# Swapping residues in a nanobody against a phage P4 helicase domain

The target was the SF3 helicase domain of the putative P4-specific DNA primase from Enterobacteria phage P4. Its site was a largely helical, hydrophobic patch bordered by charged residues.

Target sequence: EKRDVILAALFMVLANRYDWQLFLEVTGPGGSGKSIMAEIATLLAGEDNATSATIETLESPRERAALTGFSLIRLPDQEKWSGDGAGLKAITGGDAVSVDPKYRDAYSTHIPAVILAVNNNPMRFTDRSGGVSRRRVIIHFPEQIAPQERDPQL

Starting nanobody: QVQLVESGGGLVQPGGSLRLSCAASGFNLSDDLMIWVRQAPGKGPEWIAYIYGSSIMYRDDSTKGRFTISRDNAKNTLYLQMTSLKPEDTALYYCARISIRQPLGLYRGPGTQVTVSS

Structure prediction before any mutation:
Amino acid sequence: EKRDVILAALFMVLANRYDWQLFLEVTGPGGSGKSIMAEIATLLAGEDNATSATIETLESPRERAALTGFSLIRLPDQEKWSGDGAGLKAITGGDAVSVDPKYRDAYSTHIPAVILAVNNNPMRFTDRSGGVSRRRVIIHFPEQIAPQERDPQL
Amino acid sequence: QVQLVESGGGLVQPGGSLRLSCAASGFNLSDDLMIWVRQAPGKGPEWIAYIYGSSIMYRDDSTKGRFTISRDNAKNTLYLQMTSLKPEDTALYYCARISIRQPLGLYRGPGTQVTVSS
Repeated sequence: EKRDVILAALFMVLANRYDWQLFLEVTGPGGSGKSIMAEIATLLAGEDNATSATIETLESPRERAALTGFSLIRLPDQEKWSGDGAGLKAITGGDAVSVDPKYRDAYSTHIPAVILAVNNNPMRFTDRSGGVSRRRVIIHFPEQIAPQERDPQL
Repeated sequence: QVQLVESGGGLVQPGGSLRLSCAASGFNLSDDLMIWVRQAPGKGPEWIAYIYGSSIMYRDDSTKGRFTISRDNAKNTLYLQMTSLKPEDTALYYCARISIRQPLGLYRGPGTQVTVSS
């Protein structure tokens, strides 16, 4: 049931259950529930514990070195990216990955974060092993009319 | 119409206690995920306590054992009992409702100020 999947995803973020070896993707048009889902996830992780990145960042040992301090990594607007997602699979699967921080020697580490992709349409991966599909949980939010709920942000 | 109104904040000395209330209307708070959130000056919002059905969780690094979430379903009111208050607890405290029914929603009240100072 979609309600149960949403609850489980929110709990995954709140409890930092990166050990479930899944990544989340929310899809839908702009102004849909996907933006609200991402806002809720950020609140539950704690704003200082969340960051935004690209999937290319996850694939790059240099760039992903900056992600080691976060418990939530949001990947907005990645549906045009193409590739097998090896870094994403390794991080999600709990493998140690190489990081190559500027001004320091490269080393291997785990990145213990929940990954949340936010796209209009699902990302396309060239992986044929089923490794991405087994790790990916997609929650689709259909188009919504003008927001019915109040948003205290003004 | 969904509405959340917090009360019970104020100025309190260190070591003191406060009980915050969040009166809900337009929905039954027992049906949704409810959380208490605080925001100190210059910091991002920080969840404190969460209740959904019989499940309760606390963000436990700074408030462990001092704060207790509860609800009264008959009054449709959420509570946060705070004890042993410290100056670092000074913040705007608000409740939030996460509606997982369609449509998905995040609703928050205007908050109630808690100031812990001598």

All structures and binding effects were computed, not measured, and could be mistaken. Numbering ran sequentially along each chain, following no antibody scheme.

Initially, nanobody framework residues V37, P45 and W47 covered target L14, L43, L44 and E47. The binding loop CDR2 met the target helix carrying R3, L7 and F11, while CDR3 reached from there to target I36, I40 and F141. Every swap was in the nanobody.

1. I100→E and Y107→N changed CDR3, where I100 had rested against target R3, I6 and L7, and Y107 against target E149. The predicted outcome was a large loss of affinity. No reliable pose emerged. Placing a charge beside hydrophobic side chains was plausibly costly, though N107 may have contributed.

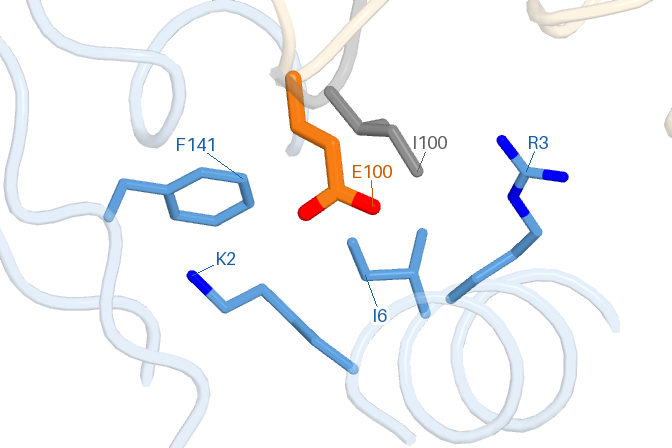
I100→E near target K2, R3, I6 and F141, with the old binder overlaid on the new pose (old side chain gray, new orange, target blue). Dashes in these pictures mark polar contacts in a single prediction; the description keeps to bonds found in a majority of the models.

2. G53→E and Q102→P replaced a CDR2 glycine without stable contacts and a glutamine that grazed target K2 and I6. The starting design was expected to remain the better binder. Neither new residue engaged the target, and nanobody Y52 lost its hydrogen bond to target R3, perhaps through altered loop shape.

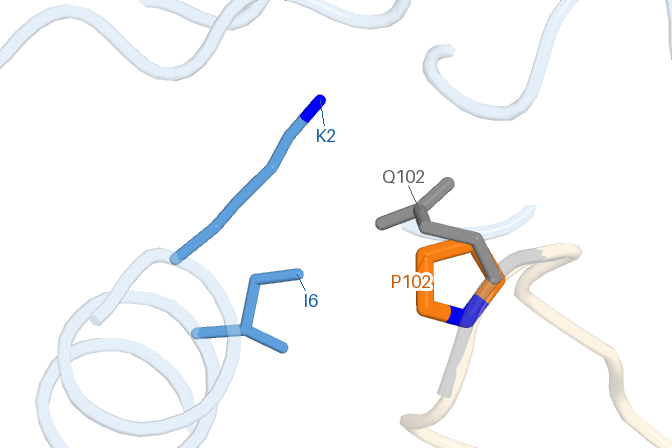
Q102→P with target K2 and I6.

3. M57→Q and I100→L changed the CDR2 methionine lying on target F11 and L14 and the isoleucine on target R3, I6 and L7. The modelled variant looked like a worse binder than the start. L100 kept R3 and L7, but Q57 had no lasting contact, suggesting that a polar amide suited this greasy surface poorly.

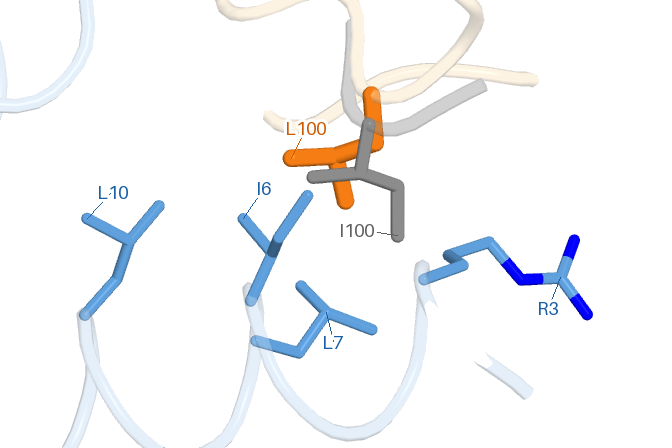
I100→L with target R3, I6, L7 and L10.

4. M57→V, I100→Y and L104→Y altered those same two positions and the leucine nestled against target I36, M37, I40 and F141. Predicted affinity fell sharply. The nanobody could not be placed confidently; two aromatic rings may have crowded CDR3.

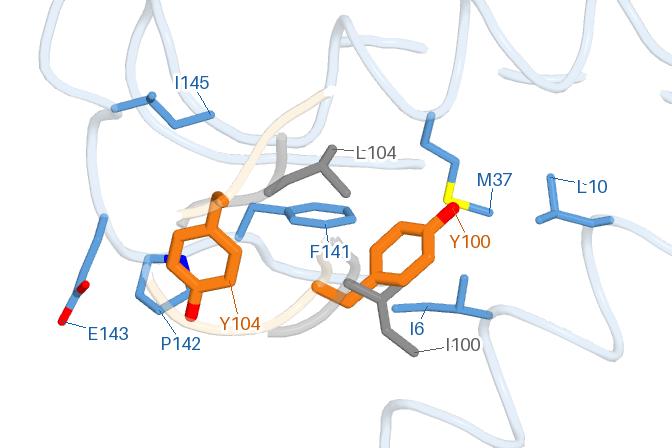
L104→Y and I100→Y near target I6, L10, M37 and F141, with the old binder overlaid on the new pose.

5. Q102→P and G105→S replaced light contacts, the first with target K2 and I6, the second with target I36, I40 and E149. The variant was expected to roughly match the start, which was kept. Both new residues only brushed the target, suggesting tolerant, peripheral positions.

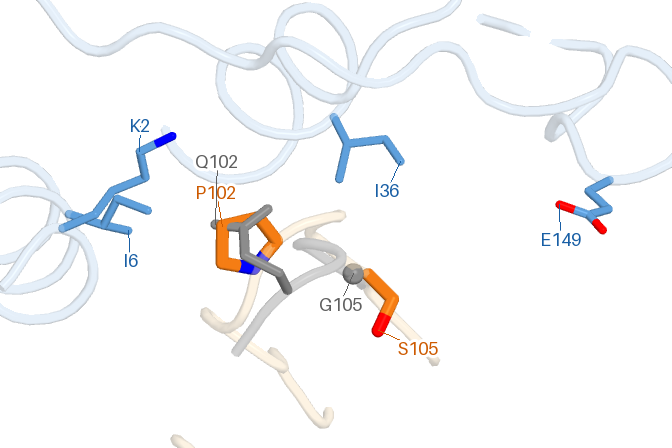
G105→S and Q102→P with target K2, I6, I36 and E149.

6. I100→W enlarged the residue on target R3, I6 and L7, while L104→V shortened the one on target I36, M37, I40 and F141. In the prediction, this looked like a far worse binder than the start. No dependable pose was found. Both residues remained hydrophobic, so size and shape probably mattered.

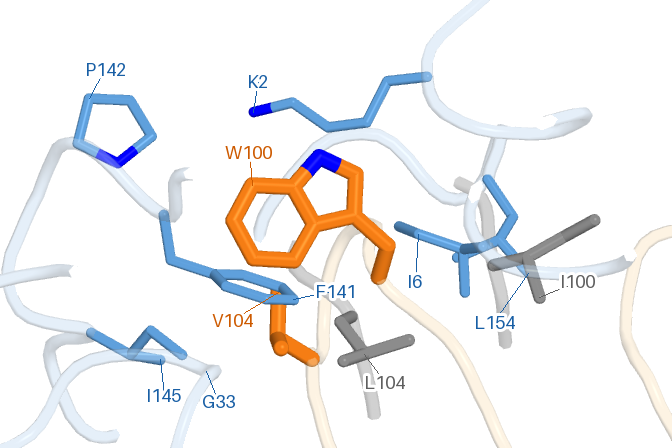
I100→W and L104→V with target K2, I6, G33 and F141.

7. Y52→S, M57→V and G105→M came together. Y52 had hydrogen-bonded to target R3 and leaned on L7, M57 had covered target F11 and L14, and G105 had skimmed the surface. The predicted outcome was a steep drop in affinity. Without a trustworthy pose, the missing ring and the added CDR3 bulk were only possible causes.

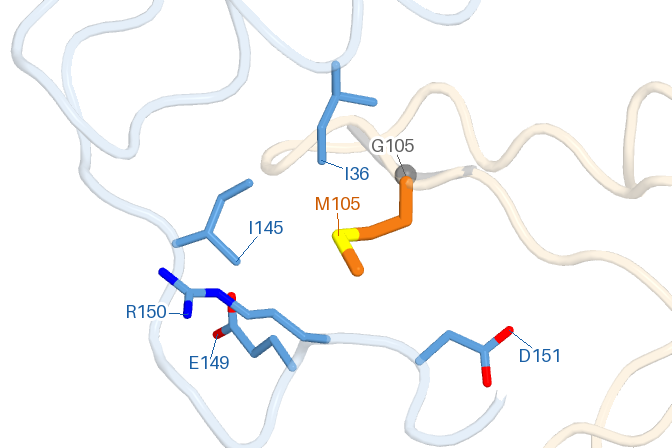
G105→M with target I36, I145 and E149.

8. M57→Q and Q102→Y replaced the methionine on target F11 and L14 and the glutamine near target K2 and I6. The start was expected to stay much the better binder. The pose was uncertain, though a second setback involving Q57 hinted that glutamine fitted poorly there.

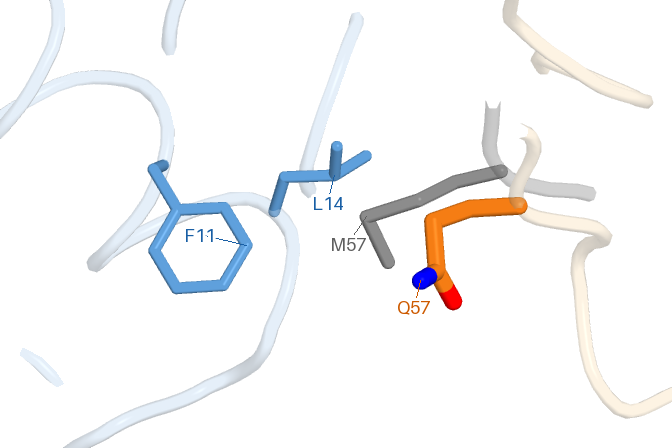
M57→Q with target F11 and L14.

9. I100→L and R101→D changed the isoleucine on target R3, I6 and L7 and a neighbour with no stable contact. The modelled variant looked like a better binder and became the best design so far. L100 touched target R3 and L7, while D101 formed a salt bridge with R3. Nanobody D31 also gained a backbone hydrogen bond to R3, and nanobody R108 paired with target E39. Complementary charges plausibly helped, although neither swap was tested alone.

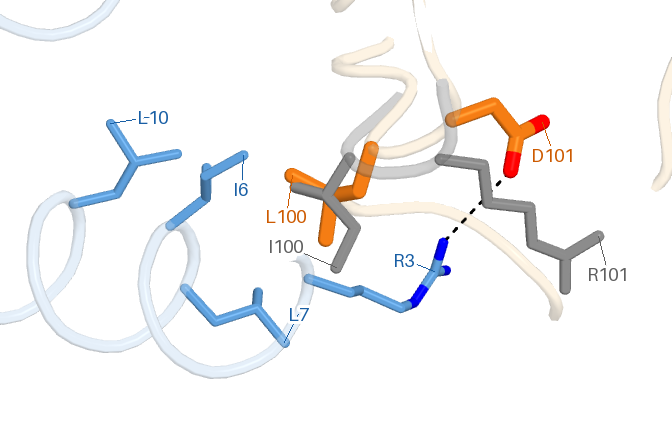
I100→L and R101→D with target R3, I6, L7 and L10.

10. Y52→W and L100→I altered two residues that each contacted target R3 and L7. Predicted affinity fell below that of the trial 9 design. I100 regained target I6, but W52 lacked the hydrogen bond to R3, and nanobody M57 left target F11 and L14. The larger ring may have unsettled CDR2.

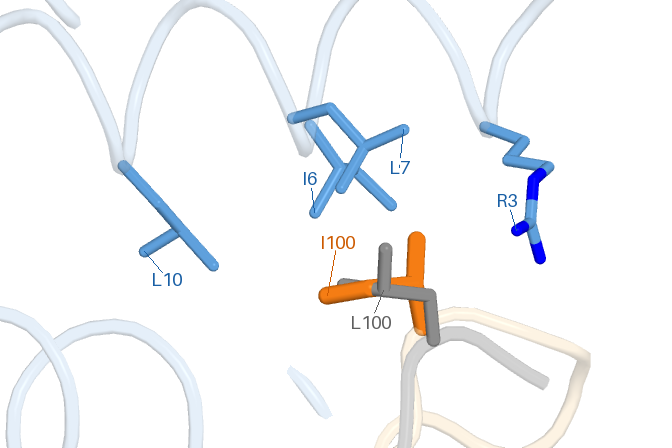
L100→I with target R3, I6, L7 and L10.

11. Q102→E and L106→I changed a glutamine now against target K2 and a leucine on target E39 and I40. The best design so far was expected to remain the stronger binder. E102 paired with K2 but approached the like-charged target E143, while I106 met target I36, I40 and L154. Repulsion, or the loss of nanobody M57's packing and R108's salt bridge, may have outweighed the gains.

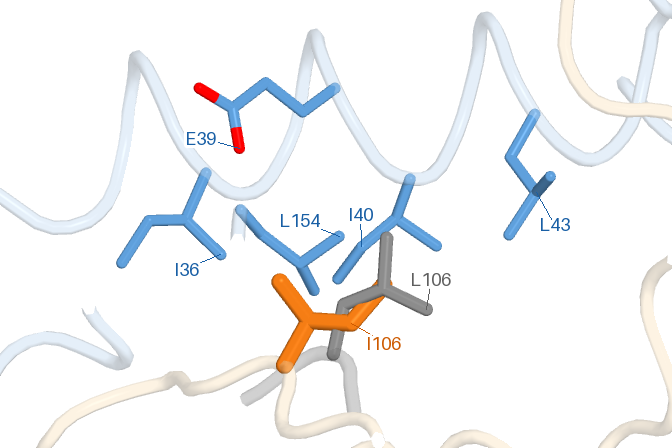
L106→I with target I36, E39, I40 and L154.

12. G53→E and M57→G replaced a glycine without lasting contacts and the methionine on target F11 and L14. The computed variant looked like a better binder than the best design so far, and both swaps were carried forward. Neither new residue steadily touched the target, so contacts did not explain the gain.

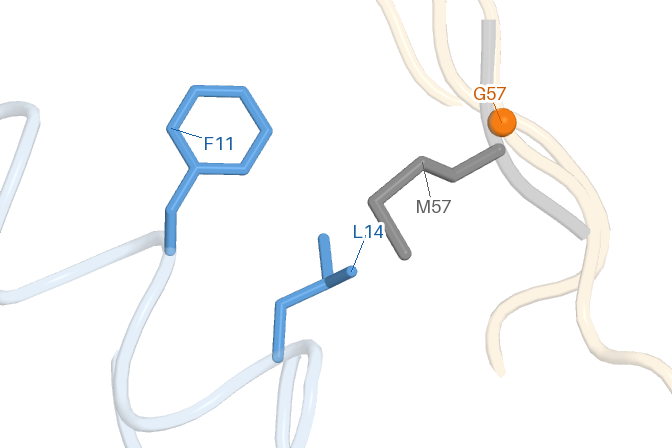
M57→G with target F11 and L14.

13. G57→Q and D101→R changed the unengaged glycine and the aspartate paired with target R3. The predicted outcome was a large loss of affinity against the trial 12 design. Q57 found no partner, and R101 put positive charge near R3, which lost its contacts with nanobody D31 and L100 but paired with E53. Repulsion, the glutamine or both could have been responsible.

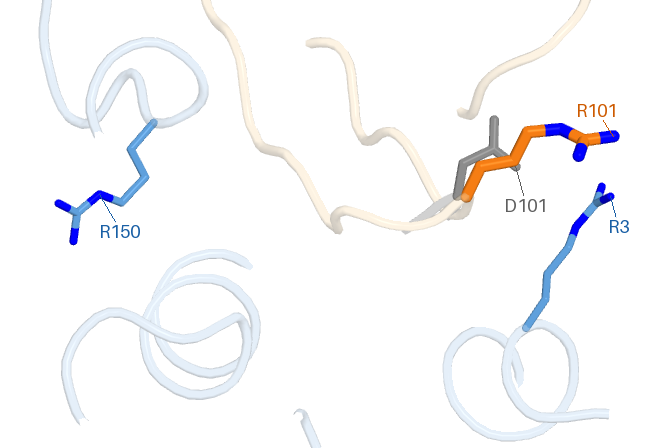
D101→R with target R3 and R150.

14. D101→W, G105→A and Y107→H replaced, respectively, the salt-bridge partner of target R3 and residues grazing target I36 and I40, and E149. The variant was expected to bind about as well as the best design so far, which stayed. W101 lay against target R3, A105 met Q148, and H107 touched R150 and hydrogen-bonded to E149's backbone. These additions perhaps offset the interactions lost at R3.

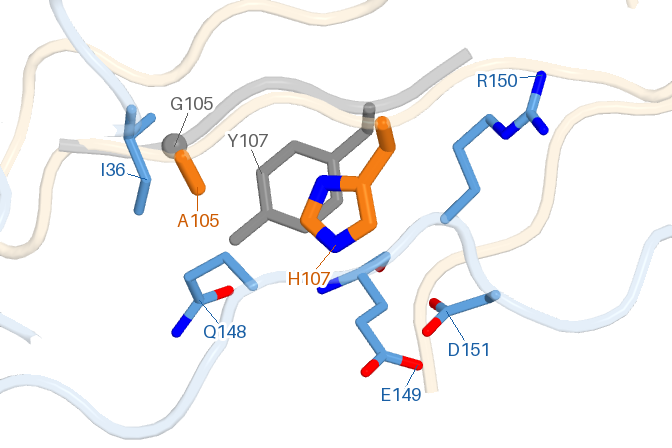
Y107→H and G105→A with target Q148, E149, R150 and D151.

15. N28→T, D101→G and P103→S changed an unengaged CDR1 residue, the aspartate paired with target R3 and a proline on target I145. The modelled variant looked like a slightly better binder, and all three swaps were kept. None of the new residues made stable contacts, leaving the gain unexplained but suggesting that the salt bridge was dispensable.

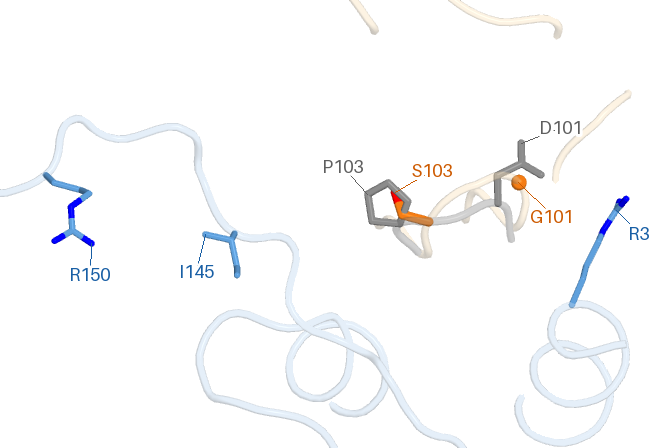
P103→S and D101→G with target R3, I145 and R150.

16. G101→R and Q102→D altered two residues that now had no steady hold on the target. Predicted affinity was essentially unchanged, and the trial 15 design stayed. Neither new residue engaged, and nanobody L100 lost target L7. Unlike in trial 13, R101 showed no close approach to target R3, so its cost probably depended on its surroundings.

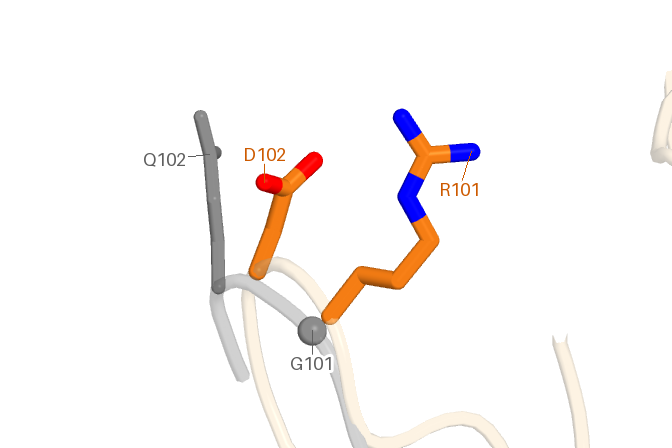
G101→R and Q102→D, with no target residue near enough to draw.

17. G57→I and L100→I replaced the contact-free glycine and the leucine on target R3 and L7. The best design so far was expected to remain the better binder. I57 reached target F11 and L14, and I100 added target I6 and a backbone hydrogen bond to R3. These extra contacts did not explain the loss, though a shift in pose hinted at an awkward fit.

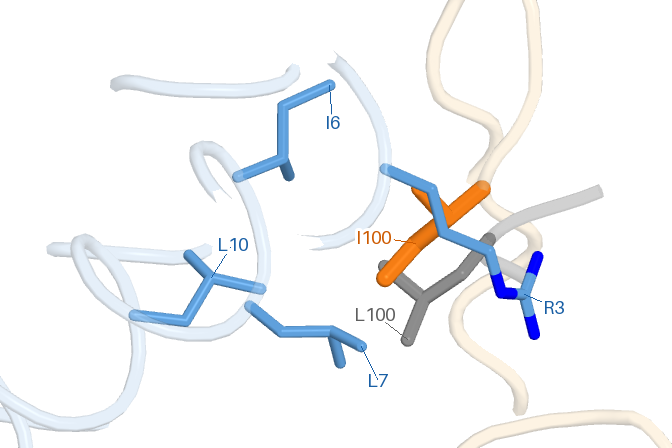
L100→I with target R3, I6, L7 and L10.

The overall best design came from trial 15 and was predicted to bind far better than the start, with a confidently modelled interface. It carried N28→T, G53→E, M57→G, I100→L, R101→G and P103→S.

Final nanobody: QVQLVESGGGLVQPGGSLRLSCAASGFTLSDDLMIWVRQAPGKGPEWIAYIYESSIGYRDDSTKGRFTISRDNAKNTLYLQMTSLKPEDTALYYCARISLGQSLGLYRGPGTQVTVSS

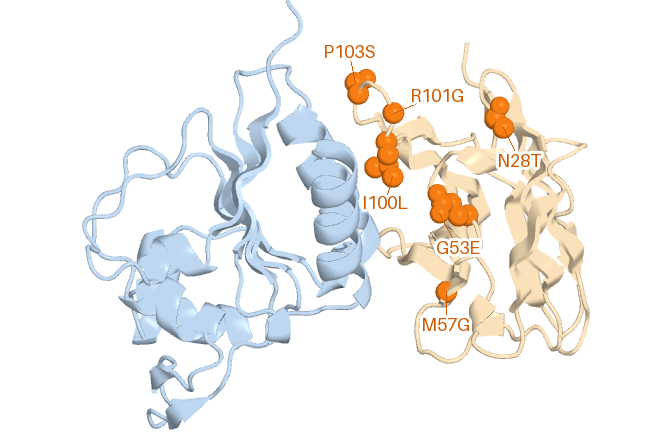
The final complex, with the target pale blue, the nanobody pale orange and side chains differing from the start as orange spheres.

The predictions favored medium-sized aliphatic side chains in CDR3: L100 on target R3 and L7, L104 on target I36, M37, I40 and F141, and I98 and L106 around target I40. Nanobody aromatics covered the adjoining surface, with W47 on target L14 and L44, Y50 on F11 and L14, and Y52 on L7 while hydrogen-bonding to R3. Nanobody V37 and P45 met target L43 and E47, R59 hydrogen-bonded to target A45's backbone, and R108 paired with target E39. Of these nanobody positions, only 52, 100, 104 and 106 were varied.

Because swaps always came in groups, individual preferences remained inferences. The predictions favored keeping Y52 and the leucines at 100, 104 and 106, with glycine at 57, while 101 tolerated varied chemistry. They disfavored designs with acidic or aromatic residues at 100, a resized 104, or glutamine, valine or isoleucine at 57, and those that brought like charges close to target R3 or E143.